The target was the HTH-type transcriptional regulator RutR from Escherichia coli O6:H1.

Target sequence: MTQGAVKTTGKRSRAVSAKKKAILSAALDTFSQFGFHGTRLEQIAELAGVSKTNLLYYFPSKEALYIAVLRQILDIWLAPLKAFREDFAPLAAIKEYIRLKLEVSRDYPQASRLFCMEMLAGAPLLMDELTGDLKALIDEKSALIAGWVKSGKLAPIDPQHLIFMIWASTQHYADFAPQVEAVTGATLRDEVFFNQTVENVQRIIIEGIRPR

Starting sequence of the 65-residue minibinder: SNKERVKQVKELAEELKDYLSPEIAELAEEIVRKSENGEPVDEIDLRFILANLKDLKEELERAKQ

Predicted structure:
């Protein structure tokens, strides 16, 4: 496959991927600011530098684009948990997981808030993902964590509650950033505050699960 | 940086060779191989492997005390 068609196809594929990525990025920003109902596809197309017709070629509706944005957010959020391995040292893995989650909160606070808004509305557009792939992942990783508890590598804890505590404690700093900033004068983008946050959240959770 | 993290993984995996589980050793080798071949390295896997290797080294250093 060394003909001009292959080279042209490769360049076209990268251009298509770049347009789709630009549309998703613009959609994330716009949906995060105005919500699903307050967003118009024309706003997204303008920000992405494409026509509305071109946007609709990639995403046939506002609903389809919104769901694609939410799935992208969820993929980013779940990737660290997906990387858990049975042979990892549990406390080291959980410390790193907490840091990774706080980095996501620091780097994608708008995405966290959009996901939070969908959840608070009862997940009308994301429920299939929650009951499907999310539930399957949580079941798998809960079994892995339960194995660590059974082998004495972690103190007794319900794995699902551990996961939820890590999510709640790390996502607070994105989802409630105005409260955090009003109280402390800082957000996670402040390096000193970020490092203090990582240290404190890690200490609280790790000391709660350290084996006797 | 990811490049610095890969260097640390390579050094620690060799230093700790006799203490690694087969799974951890294989994951560390794959990360180093991908980096040396110019292939993309998954940053999340890299972060967890490095954290595990550092923890193992710290554990062994405490055992010397």
């Amino acid at each position: 496959m060394t003909q001009g068609a292959v080279k042209t196809t490769g360049k076209r594929s990268r251009a298509v991927s770049a347009k789709k990525k630009a549309i998703l990025s613009a959609a994330l920003d716009t949906f995060s600011q105005f919500g699903f109902h307050g967003t118009r596809l024309e706003q997204i197309a303008e920000l992405a530098g494409v026509s509305k017709t071109n946007l609709l070629y990639y995403f046939p509706s506002k609903e389809a684009l919104y769901i694609a944005v939410l799935r992208q957010i969820l993929d980013i959020w779940l990737a660290p948990l997906k990387a858990f391995r049975e042979d990892f040292a549990p406390l080291a893995a959980i410390k790193e997981y907490i840091r990774l989650k706080l980095e996501v909160s620091r780097d994608y606070p708008q995405a966290s808030r959009l996901f939070c808004m969908e959840m608070l509305a009862g997940a009308p557009l994301l429920m299939d993902e929650l009951t499907g792939d999310l539930k399957a992942l949580i079941d798998e990783k809960s079994a892995l964590i339960a194995g660590w508890v059974k082998s004495g590598k972690l103190a007794p804890i319900d794995p699902q509650h551990l996961i939820f505590m890590i999510w709640a404690s790390t996502q607070h700093y994105a989802d409630f950033a105005p409260q955090v900033e009003a109280v402390t004068g800082a957000t996670l983008r402040d390096e000193v505050f970020f490092n203090q946050t990582v240290e404190n959240v890690q200490r609280i959770i790790i000391e709660g699960i350290r084996p006797r | 940086s990811n490049k610095e993290r890969v260097k640390q993984v390579k050094e620690l995996a060799e230093e700790l060779k006799d203490y690694l589980s087969p799974e951890i050793a294989e994951l560390a080798e794959e990360i180093v191989r991908k980096s040396e071949n110019g292939e993309p390295v998954d940053e999340i896997d890299l972060r967890f492997i490095l954290a595990n290797l550092k923890d193992l080294k710290e554990e062994l250093e405490r055992a010397k005390q």

All structures and effects on binding described here were computed predictions, not measurements.

The first substitution in the binder, A51E, was predicted to be a large loss for binding. A51, in helix 3, had rested against target E96, and with glutamate in its place the binder could no longer be positioned reliably on the target. A longer, negatively charged side chain probably both crowded and repelled E96, although so uncertain a structure could not confirm this. The starting design remained the running best.

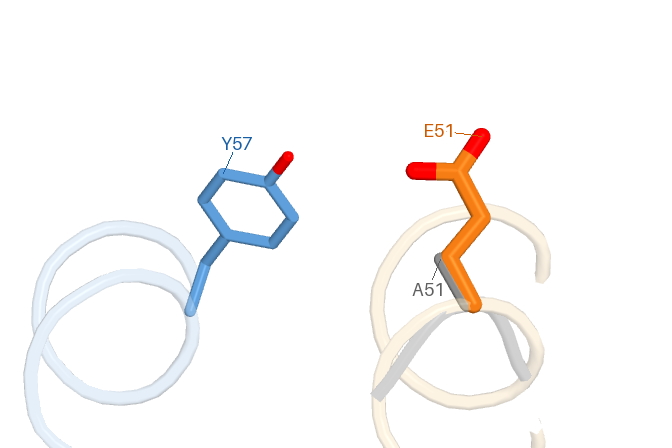
Close-up of A51E with the previous binder laid onto the new pose, showing the old side chain in gray, the new one in orange and target Y57 in blue. In every panel, a dashed line is a polar contact in that particular model; only those that persist from model to model count as bonds in the text.

The prediction for F48I was a severe loss of binding. F48, also in helix 3, had lain among target P80, A83, F84, F88, A93, E96, Y97 and L100, a largely hydrophobic patch. Isoleucine retained only A83, F88, E96 and L100, and binder N52 lost its hydrogen bond to the backbone of target A89. Because isoleucine branches at its β-carbon, close to the backbone, it may have been the wrong shape to settle into this patch. The substitution was discarded.

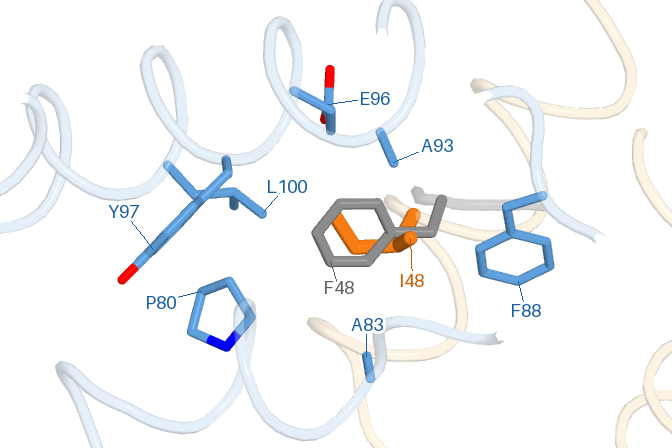
The F48I substitution with target P80, A83, F88, A93, E96, Y97 and L100.

Mutant F48L behaved in the model as an improved binder. Leucine touched less of the patch than phenylalanine had, packing against target A83, F84, F88, A93 and E96, but unlike isoleucine it preserved the contacts with F84 and A93. In binder helix 2, L27 now reached target F88, while E23 packed against target R85 and formed a hydrogen bond to the backbone of D87. Since leucine and isoleucine are the same size, their opposite outcomes suggested that shape mattered more than bulk. F48L became the running best.

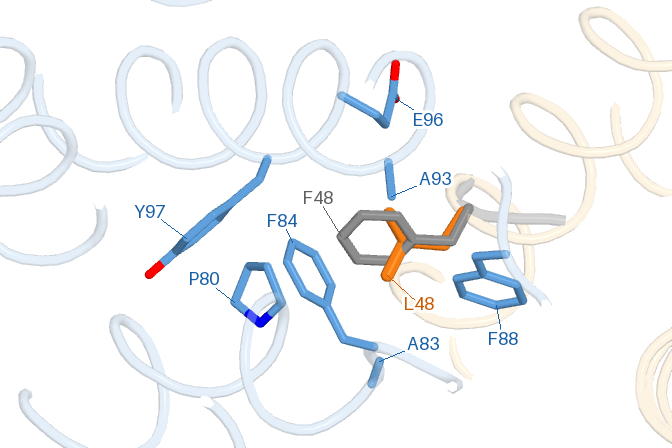
The F48L substitution among target P80, A83, F84, F88, A93, E96 and Y97.

After L48M, predicted binding moved upward relative to the running best. Methionine kept target F84, F88 and E96 and exchanged A83 and A93 for P80 and Y97, while binder D45 regained a salt bridge with target R85. Its flexible, unbranched side chain plausibly followed the hydrophobic surface more easily than either a rigid ring or a branched chain. M48 was carried forward.

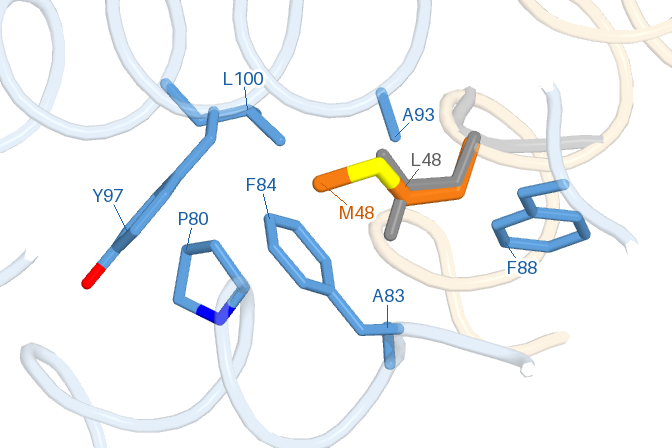
The L48M substitution with the surrounding target residues, including P80, F84, F88 and Y97.

The binder carrying S21N was predicted to underperform the running best. S21, in the loop before helix 2, had packed against and hydrogen-bonded to target D87, whereas asparagine only grazed it. The hydrogen bond from binder E23 to the D87 backbone also disappeared, along with the contact of binder L27 with target F88 and the salt bridge of binder D45 with target R85. The short serine hydroxyl appeared to suit a spacing that the larger amide could not, and serine was retained.

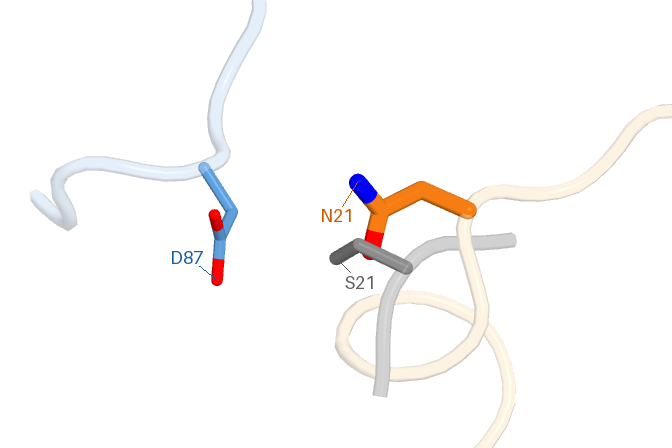
The S21N substitution beside target D87.

For E23G, the model expected binding to hold. Glycine gave up the packing against target R85 and D87 and the hydrogen bond to the D87 backbone, but it also removed a negative charge from beside that aspartate. Elsewhere in the binder, the I24 backbone gained a hydrogen bond to D87, while S21 lost its packing there and L27 and D45 lost their contacts with R85. Relief of repulsion and the new bond may have offset these losses. The running best was unchanged.

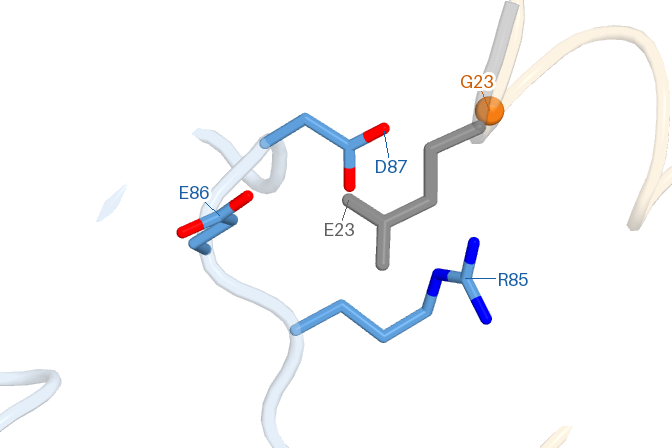
The E23G substitution with target R85, E86 and D87.

D45E was computed to be neutral for binding. At this helix 3 position, glutamate formed a salt bridge with target R85 just as aspartate had, although binder M48 lost contact with target P80 and Y97. The long, mobile arginine could presumably accommodate an acidic partner of either length. D45 was kept.

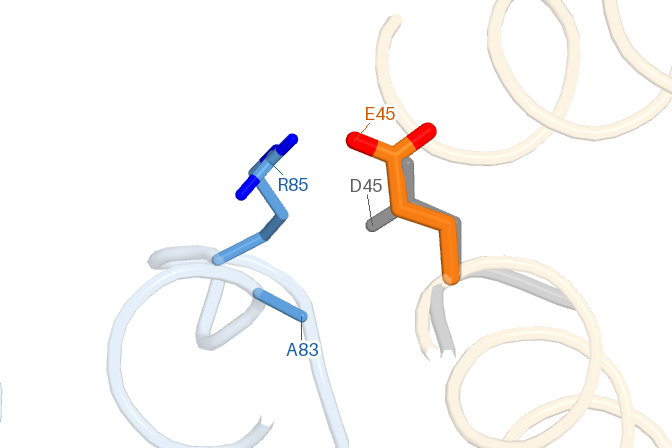
The D45E substitution near target A83 and R85.

The predicted outcome for E23N was no appreciable change in binding. Asparagine packed against and hydrogen-bonded to target D87 without bringing a like charge close to it, but it no longer touched R85. Binder S21 and L27 also lost their packing against target D87 and F88, respectively. New backbone hydrogen bonds between binder G38 and target M1, Q3 and G4 brought no evident net benefit, perhaps because this end of the target chain was mobile. The substitution was not adopted.

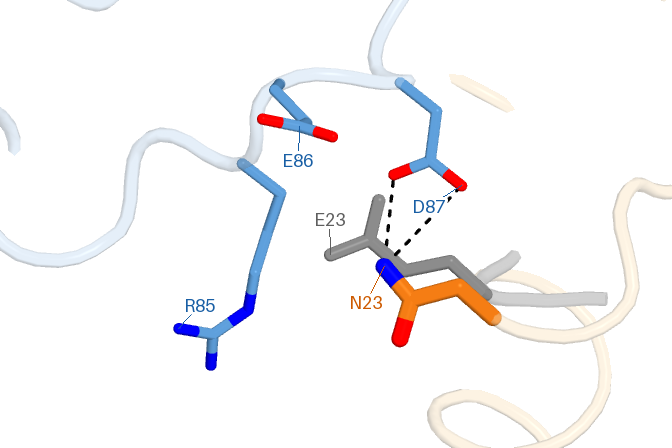
The E23N substitution alongside target R85, E86 and D87.

Mutant I44M was modelled as a binder equivalent to the running best. In helix 3, methionine lay against the same target residues as isoleucine, namely A79, P80 and L100. Binder L27 lost its contact with target R85, and binder R47 was no longer close to the like charge of target R99. Either hydrophobic side chain seemed sufficient to cover this part of the surface, and I44 stayed.

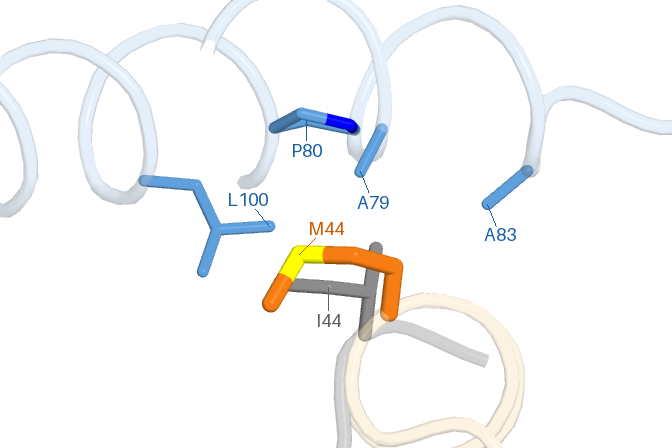
The I44M substitution with target A79, P80, A83 and L100.

According to the model, binding moved downward after L27Q. Leucine had extended from helix 2 to pack against target R85 and F88, both of which glutamine scarcely contacted. Binder E23 also lost its packing and hydrogen bond with target D87, and binder D45 its salt bridge with R85; a new contact between binder P40 and target K7 did not compensate. A polar amide was probably a poor partner for the aromatic ring and the aliphatic stem of the arginine. The mutant was set aside.

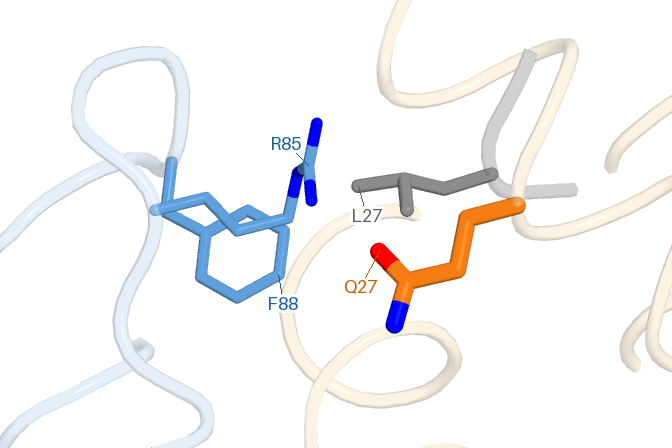
The L27Q substitution with target R85 and F88.

The binder carrying P40S matched the running best in predicted binding. Neither proline nor serine made a persistent contact with the target from this loop position, which probably explained the tolerance, although binder L27 did lose its packing against target R85. Proline was retained.

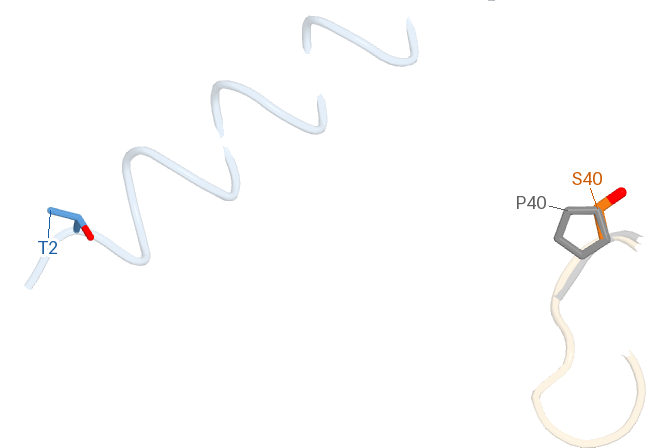
The P40S substitution and target T2.

For G38R, binding was likewise expected to hold. Glycine had no lasting contact with the target from its place in the same loop, and arginine acquired none despite its length and charge. Binder D45 lost its salt bridge with target R85, while binder R47 was no longer near target R99. The running best again stood.

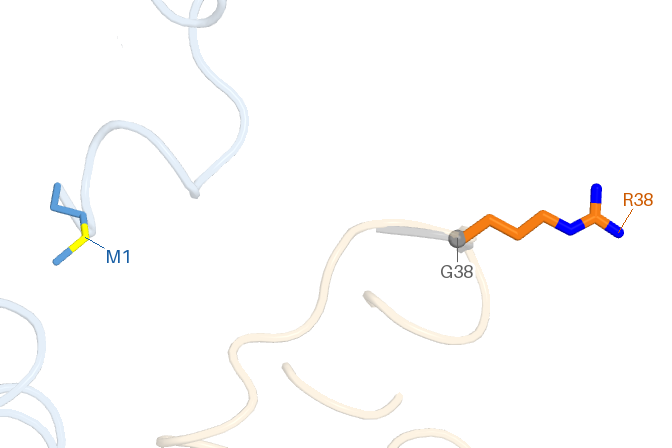
The G38R substitution and target M1.

L27V was a predicted loss for binding. Where leucine had packed against target R85 and F88, valine only brushed R85 and did not reach F88, and binder M48 lost contact with target P80 and Y97. Taken with L27Q, this suggested that position 27 needed both nonpolar character and sufficient reach, as glutamine lacked the former and valine the latter. L27 was kept.

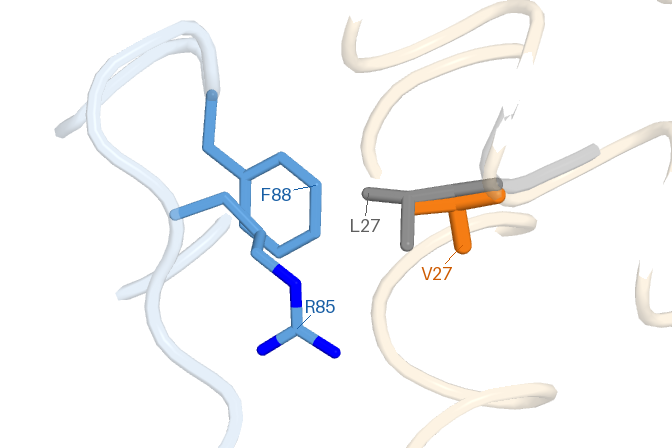
The L27V substitution with target R85 and F88.

The computed result for N52H was a gain in binding. Like asparagine, histidine packed from helix 3 against target F88 and hydrogen-bonded to the backbone of A89. Binder E23 exchanged its packing and hydrogen bond with target D87 for a salt bridge with R85, and binder I44 lost contact with target L100. The imidazole ring may have offered F88 a broader surface while preserving the hydrogen bond, but the unchanged contacts at position 52 did not themselves explain the gain. H52 joined M48 in the running best.

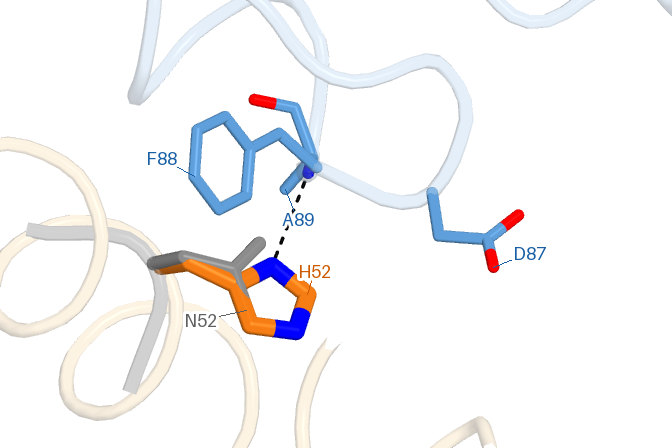
The N52H substitution with target D87, F88 and A89.

Mutant I44Y was predicted to bind about as well as this new running best. Tyrosine kept the contacts with target A79 and P80 and added L100, and binder H52 gained packing against target A89. In exchange, binder E23 lost its salt bridge with target R85, and binder M48 and D55 lost contact with target P80 and A89, respectively. As with I44M, the position appeared to accept a different hydrophobic side chain without profiting from it, and the substitution was not carried forward.

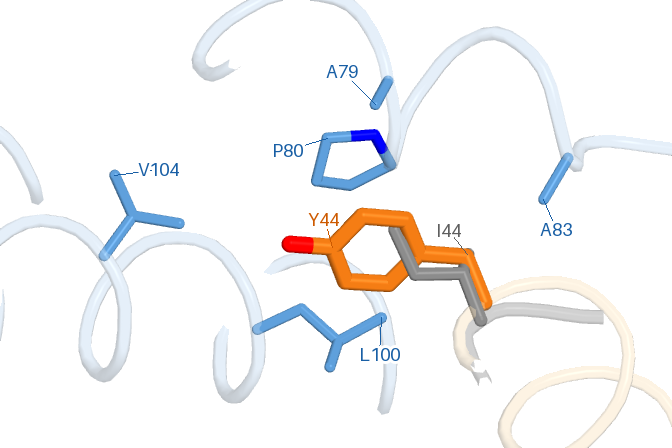
The I44Y substitution with target A79, P80, A83, L100 and V104.

The best design overall therefore carried F48M/N52H. It was predicted to bind far better than the starting design, and its interface was modelled with confidence.

Final sequence: SNKERVKQVKELAEELKDYLSPEIAELAEEIVRKSENGEPVDEIDLRMILAHLKDLKEELERAKQ

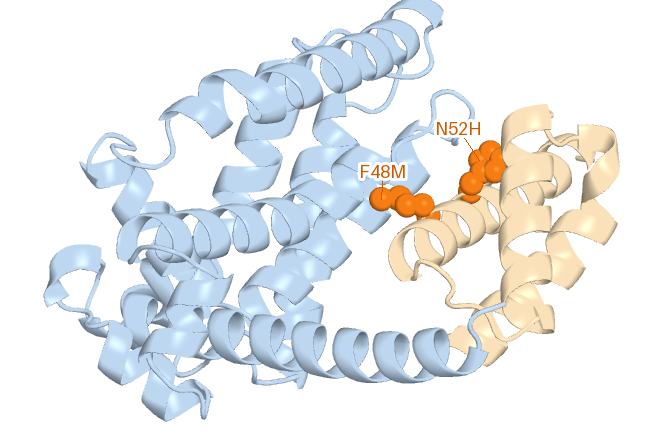
The whole final complex, with the target in pale blue, the binder in pale orange and the side chains changed by F48M/N52H as orange spheres.

Taken together, the predictions favored a binder that covered the hydrophobic patch around target F84, F88 and Y97 while engaging the loop from R85 to A89. Binder position 48 was central and preferred a flexible nonpolar side chain, with methionine ahead of leucine, leucine ahead of phenylalanine, and isoleucine far behind. Around it, the predictions favored leucine at 27 against target R85 and F88, histidine at 52 against F88 and the A89 backbone, and a small hydrogen-bonding serine at 21 beside D87. Binder I24 also packed against this loop and binder R47 formed salt bridges with target E96 and E103, but neither was varied.

Other binder positions allowed more freedom: 44 accepted isoleucine, methionine or tyrosine, 45 accepted either acidic residue opposite target R85, and the substitutions tried at 23, 38 and 40 made little difference. The choices that the predictions argued against were glutamate in place of the small alanine at 51 next to target E96, β-branched isoleucine at 48, a shorter or polar side chain at 27, and the larger asparagine at 21.